Target, a PD-(D/E)XK nuclease domain-containing protein from Lachnospiraceae: MENGRFLLKIPNEEVKLIFRKTVVEWFHAKVATVDRSELFRAMWEGNAQKATVILSDLLFNTISYHDYKEDFYHAFIAGVFTGAGYYVESNREHGTGRTDIVVRDRSSRRVMIIEAKRANAPDLLEAGCRDAVRQIDDRRYAAEFVKGYRSVICYGIAFYNKECLVMKFGTAEN
Starting design, a 68-residue minibinder: MSLEELIEAYRKASKEALRLIKEMQEEMKKGNLSPDEFFEYVAKVLKLFEEEKELEEEIEEALEELEQ

Backbone model:
Amino acid sequence: MENGRFLLKIPNEEVKLIFRKTVVEWFHAKVATVDRSELFRAMWEGNAQKATVILSDLLFNTISYHDYKEDFYHAFIAGVFTGAGYYVESNREHGTGRTDIVVRDRSSRRVMIIEAKRANAPDLLEAGCRDAVRQIDDRRYAAEFVKGYRSVICYGIAFYNKECLVMKFGTAEN
Amino acid sequence: MSLEELIEAYRKASKEALRLIKEMQEEMKKGNLSPDEFFEYVAKVLKLFEEEKELEEEIEEALEELEQ
């Protein structure tokens, strides 16, 4: 009985991992020909407004219209940072509430934490960002990195279709 | 469905998802995967994962009944 569960779950978890990597790789390939340096500069500098403009343009030009799930947008963000000299870790939660993306720049000893949310309508993007930022704060995602890094910057990003809104942690008016 | 039938349905969904993912990877290597084709693959795989999630719940329920 217990061995039967392992025989089912372990192979399927490997399939899900391969899928996530494949999707991330496809997004990376689509964005690799675009100079992303201005986006990265904006996000490391805390310029959420500029990040919103650049990331929205990249998203609009990369995907087709569809009712995407939150995991899809999560993979898009991971793909944008992949291959740019960062270590990208995708935390996918099953029952614990942690769904953040961690981007590590080891050479500069800085880390970026991103929580992605899917909004049900374009006028709900701001609310989605506030929920994402609140989750980062409530769950204290940044706390584990304070000791090992010179800086930690956190973002909530909300998506609707081919649009997004980026909000920096600490700019939310609670 | 019996526990055996649920397990077999789960295995079949997992194998089909893997088959689609490998096909995606092959098309990506060839440079032939358009955004629309990519989306079609993603939708199919995610539907299979949703079916797997439903089957997992049924399997857990069946296992709990056996443990009672």

The site is mostly one helix of the target, with a greasy stripe through L8, V15, F19, T22 and W26. Polar N12 and charged K16 and K30 sit among these residues, and a nearby loop adds S64, H66, Y68 and K69. The starting binder lays two helices against it. I7, Y10, L18, I21, M24 and M28 reach over from the first helix, and F38, F39, V42, V45, L46 and F49 from the second, with L33 in the loop between. Everything here, structures and outcomes alike, is computed; no assay has tested any of it.

Round 1: how would you classify A43D + L46Y + F49E, all on the binder's second helix, against the starting design: affinity-enhancing, affinity-reducing or neutral?

Result: predicted affinity-enhancing, by a plain margin, so all three substitutions are carried forward. A43 had no steady contact, while D43 hydrogen-bonds to the target's H66. L46 packed on F19; Y46 covers F19 and K69. F49 lay against V15, K16 and F19, and E49 keeps only a light touch on the last two. The binder's unchanged E50 also gains a salt bridge with K69. Added negative charge probably suits the lysines here, but the three changes can't be separated.

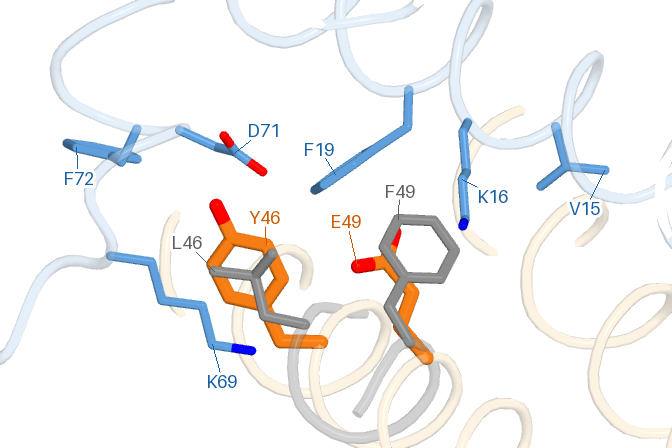
Close-up of L46Y and F49E, with old side chains in gray, new ones in orange and the target's V15, K16, F19, K69, D71 and F72 in blue. These views use one predicted model apiece and draw its polar contacts as dashes; the description keeps to bonds found in a majority of the models.

Round 2: true or false, P35D + F39Y + K53D, also on the second helix, would outperform the best design so far?

Result: true, it is predicted to outperform it, again plainly, and it becomes the new best. P35 packed on the target's W26; D35 forms a salt bridge with K30 instead. Y39 stays among I63, Y68 and F72, as F39 did, and adds hydrogen bonds to Y68 and to the backbone of S64. K53 had no steady contact, and D53 only grazes K16. A likely reason is that the new polar groups find partners at the edge of the greasy patch.

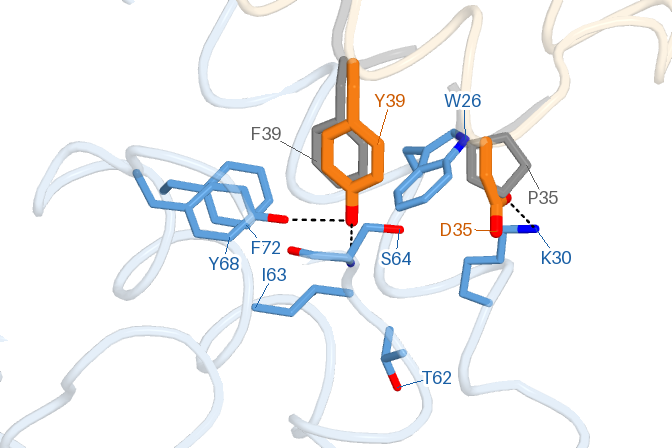
Close-up of F39Y and P35D beside the target's W26, K30, T62, I63, S64, Y68 and F72.

Round 3: could L18Q + I21R on the first helix, with E52L on the second, cost the binder some of its grip on the target?

Result: yes, the grip is predicted to loosen, by a large margin, and the best design so far stays. L18 packed on V15, which Q18 hardly meets. I21 sat on I18 and F19, and R21 keeps only F19. E52 gave N12 a hydrogen bond; L52 merely packs there. Polar and charged groups facing a greasy stripe are a plausible cause, though E52L may share the blame.

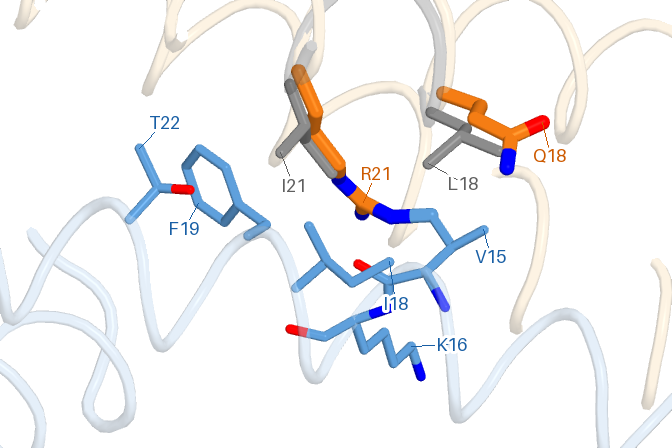
Close-up of I21R and L18Q beside the target's V15, K16, I18, F19 and T22.

Round 4: how would you classify D35P + Y39F + E67L, all on the second helix?

Result: predicted affinity-reducing, to a plain degree, so nothing is carried forward. P35 returns to W26 but gives up the salt bridge with K30. F39 keeps its greasy neighbors and loses the hydrogen bonds to Y68 and the S64 backbone. L67 drops E67's salt bridge with the target's R5 and finds no steady contact. The lost polar pairings are the likeliest reason, with no way to rank them.

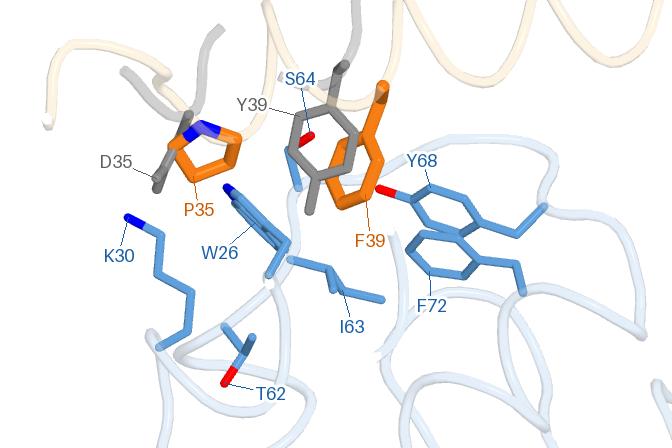
Close-up of Y39F and D35P beside the target's W26, K30, T62, I63, S64, Y68 and F72.

Round 5: true or false, A17F on the first helix plus F38V + E52N on the second would outperform the best design so far?

Result: false, it is predicted to underperform, plainly, and is set aside. F17 gains packing on V15 and K16 where A17 made slight contact. N52 keeps the hydrogen bond to N12. F38, however, filled a pocket formed by V23, W26 and F72, and V38 reaches only W26. The smaller side chain is the probable weak point, though the binder's S14 also loses its hydrogen bond to N12.

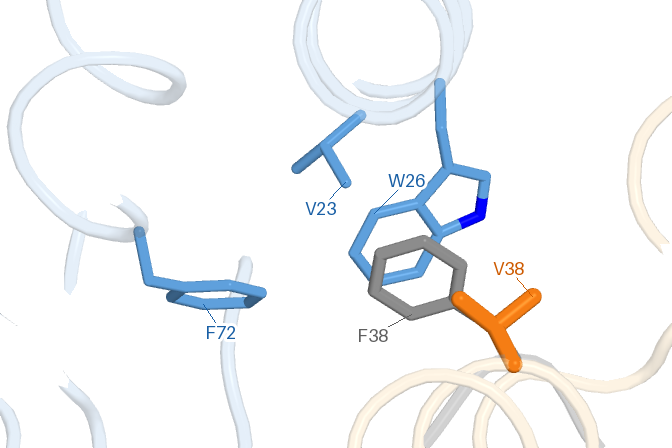
Close-up of F38V beside the target's V23, W26 and F72.

Round 6: could M28L on the first helix, with V42Q + E67Y on the second, weaken the binder's hold on the target?

Result: yes, the hold is predicted to weaken, and by a lot; the best design so far is unchanged. L28 still covers E25 and W26 but no longer T22. Q42 stays on F19 and adds F72, yet it puts a polar group where V42 was greasy, which may be costly. Y67 loses the salt bridge with R5. Hydrogen bonds to N12 from the binder's S14 and E52 vanish too, so the damage has no single clear source.

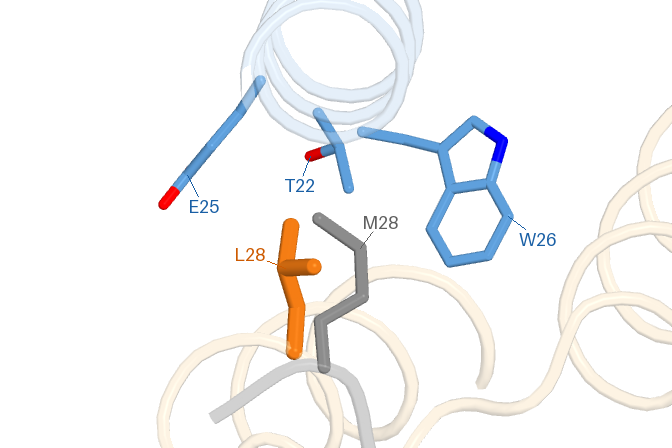
Close-up of M28L beside the target's T22, E25 and W26.

Round 7: are D43G + E52M + E67L, all on the second helix, affinity-enhancing, affinity-reducing or neutral together?

Result: predicted affinity-reducing, plainly, so the substitutions are dropped. G43 has no side chain to replace D43's hydrogen bond to H66. M52 packs on N12 and V15 but cannot replace E52's hydrogen bond to N12. L67 trades the salt bridge with R5 for packing on the target's M1. Greasy contact seems a poor exchange for polar pairing here, though the three losses come together.

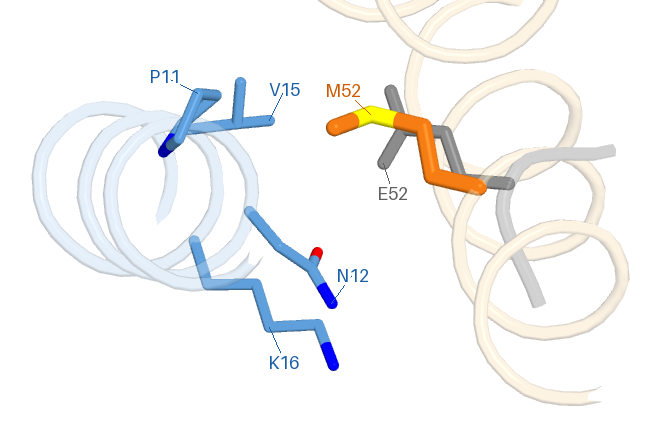
Close-up of E52M beside the target's P11, N12, V15 and K16.

Round 8: true or false, M24L on the first helix with D53A + E67R on the second would beat the best design so far?

Result: false, the two are predicted to tie, and the existing design is kept. L24 holds T22 but lets go of F19. A53 gives up only D53's faint touch on K16. R67 cannot pair with the target's R5, since both are positive. The salt bridge to K69 passes from the binder's E49 to E50, which may help explain why little changes overall.

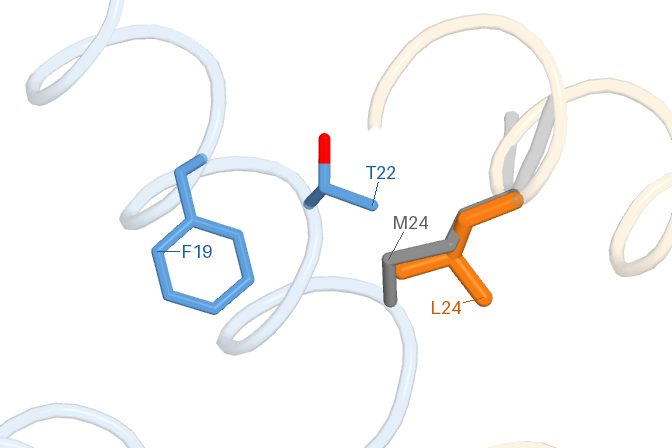
Close-up of M24L beside the target's F19 and T22.

Round 9: could L33R in the loop, with F38M + E49R on the second helix, cost the binder some of its grip?

Result: yes, the grip is predicted to loosen, to a plain degree, and the best design so far stands. R33 leaves W26, where L33 packed. M38 keeps W26 but loses V23 and F72. R49 swaps the salt bridge with K69 for one with D71, and packs on V15 and F19. Since E49R finds a new partner, the thinner packing around W26 is one likely cause, but only an inference.

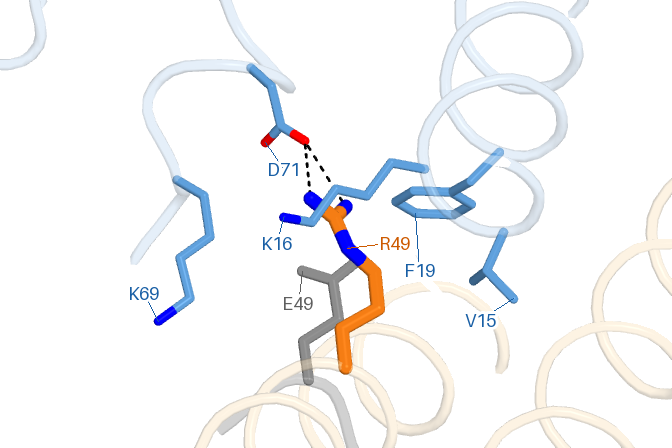
Close-up of E49R beside the target's V15, K16, F19, K69 and D71.

Round 10: how would you classify I21Y on the first helix with D35E + F38Y on the second?

Result: predicted affinity-reducing, by a large margin, so none of it is kept. In the best design so far, I21 packs on I18 and F19, D35 pairs with K30, and F38 sits among V23, W26 and F72. With the substitutions, the model cannot settle on where the binder sits, so there are no new contacts to read and no way to say which change is responsible.

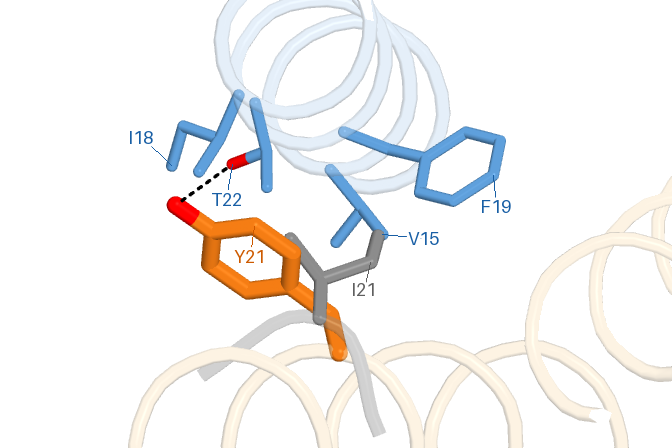
Close-up of I21Y beside the target's V15, I18, F19 and T22.

Round 11: true or false, R11H + S14A on the first helix plus V45I on the second would outperform the best design so far?

Result: false, a tie is predicted, and the design is left as it was. H11 only grazes L8, where R11 packed. A14 loses S14's hydrogen bond to N12. I45 rests on F19 just as V45 did, one greasy side chain for another. N12 loses E52's hydrogen bond too but gains one from the binder's D53, which may balance the account.

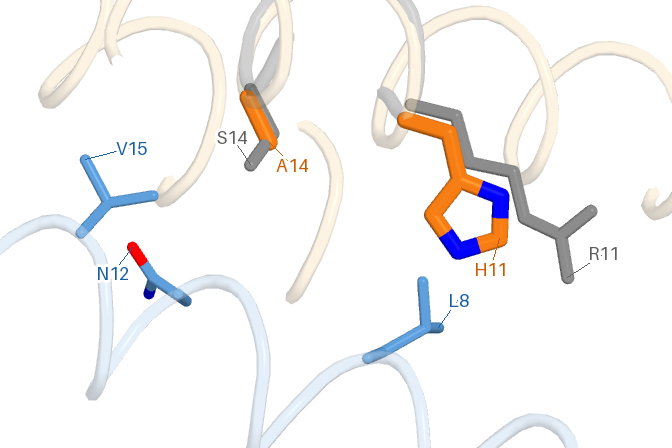
Close-up of S14A and R11H beside the target's L8, N12 and V15.

Round 12: could S14Y on the first helix, L33E in the loop and E67D on the second helix cost the binder some of its grip?

Result: no, the grip is predicted to stay about as before, and the best design so far is retained. Y14 exchanges a hydrogen bond to N12 for packing on P11 and N12. E33 loses contact with W26, and D67, though still negative, no longer reaches R5. Y14's added packing may offset those losses, but the contacts don't settle it.

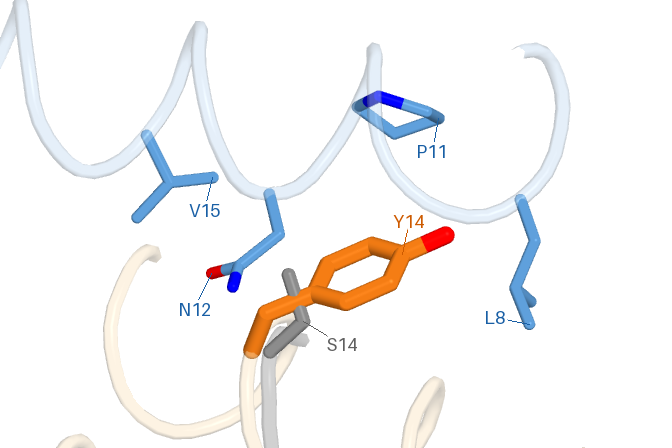
Close-up of S14Y beside the target's L8, P11, N12 and V15.

Round 13: are E27R on the first helix and E50D + E52R on the second affinity-enhancing, affinity-reducing or neutral?

Result: predicted affinity-enhancing, plainly, and all three are carried forward. Position 27 has no steady contact before or after. E50 only brushed K69, while D50 forms a salt bridge with it. R52 keeps the hydrogen bond to N12 that E52 made and also packs on V15. The binder's D53 and E56 now hydrogen-bond to N12 as well. Richer polar contact is the likely reason, without credit to any one substitution.

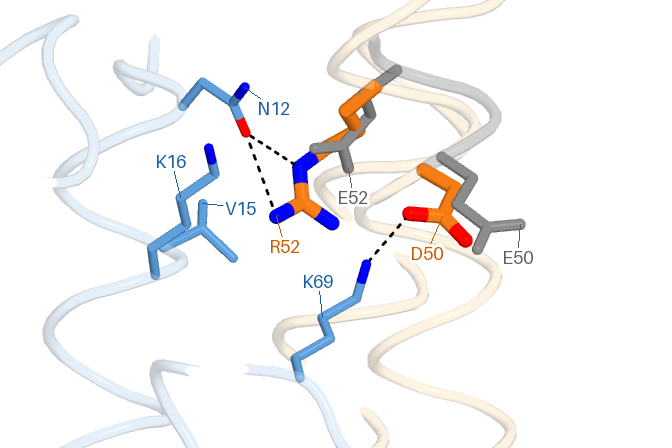
Close-up of E52R and E50D beside the target's N12, V15, K16 and K69.

Round 14: true or false, Y10F on the first helix with Y39F + R52M on the second would outperform this new best design?

Result: false, it is predicted to underperform, plainly, and is not adopted. F10 still packs on L8 and N12 but loses hydrogen bonds to the backbone of I10 and N12. F39 gives up the one to the backbone of S64, and M52 the one to N12, though it still packs on N12 and V15. Losing polar pairings while keeping much of the packing is the likely fault.

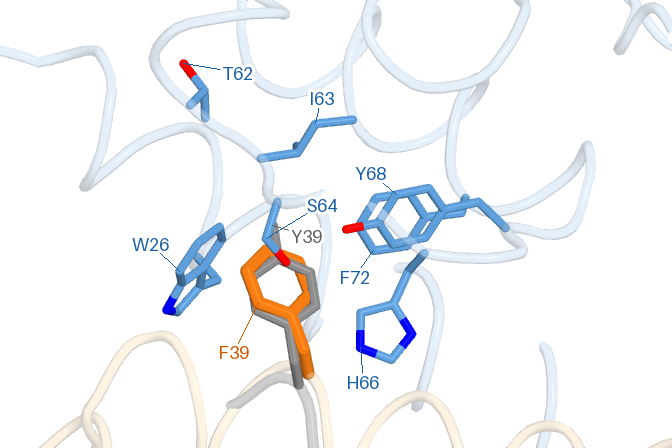
Close-up of Y39F beside the target's W26, T62, I63, S64, H66, Y68 and F72.

Round 15: could Y10F + R11E on the first helix, with D43E on the second, cost the binder some of its grip?

Result: no, the grip is predicted to hold about level, so the best design so far stays. F10 again loses its backbone hydrogen bonds and keeps its packing. E11 gains packing on the target's K9 and a hydrogen bond to that residue's backbone, where R11 only brushed L8. E43 touches H66 as lightly as D43 did. The new contact at K9 may make up for what F10 gives away.

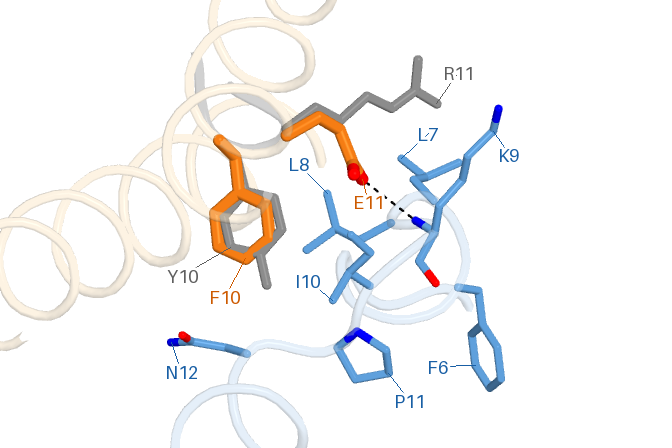
Close-up of Y10F and R11E beside the target's F6, L7, L8, K9, I10, P11 and N12.

The overall best is therefore the design from round 13, predicted to rank far ahead of the start: MSLEELIEAYRKASKEALRLIKEMQERMKKGNLSDDEFYEYVDKVYKLEDERDELEEEIEEALEELEQ

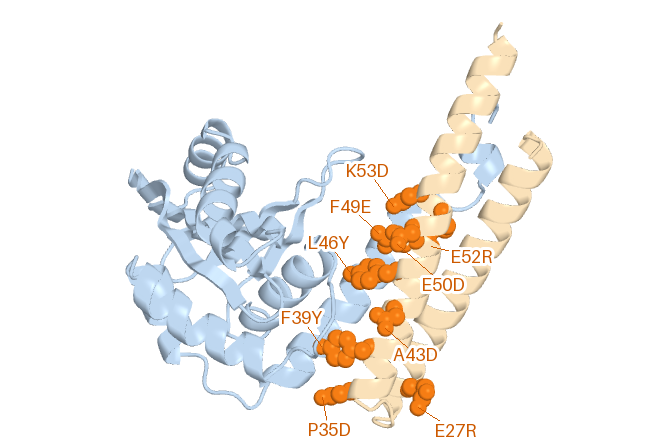
The whole final complex, with the target in pale blue, the binder in pale orange and the side chains that differ from the start as orange spheres.

What does this target want from a binder? The predictions favor a greasy core with polar, mostly acidic groups around it. On the first helix, L18 and I21 cover V15 and F19, and every design that put a polar or larger aromatic group at I21 fell far behind, though always with other changes. M24 tolerates leucine. On the second helix, F38 does best as phenylalanine in its pocket by V23, W26 and F72: valine, methionine and tyrosine all appeared in weaker designs, never alone.

Around that core, position 35 favors aspartate, facing K30, and position 39 favors tyrosine, which adds a hydrogen bond at S64 to its packing. Position 50 suits an acid near K69. Position 52 favors a side chain that can hydrogen-bond to N12, with arginine in the best design; leucine and methionine there came with losses, but so did asparagine, which kept the bond, so the bond alone is not enough.

Other positions look forgiving. Changes at R11 and S14 ended level, as did designs that lost L33's packing or E67's salt bridge. Y10F was level in one combination and part of a weaker one in another. The main things to avoid are polar groups against the F19 stripe, a smaller side chain at F38, and trading the polar partners at K30, S64 and N12 for grease.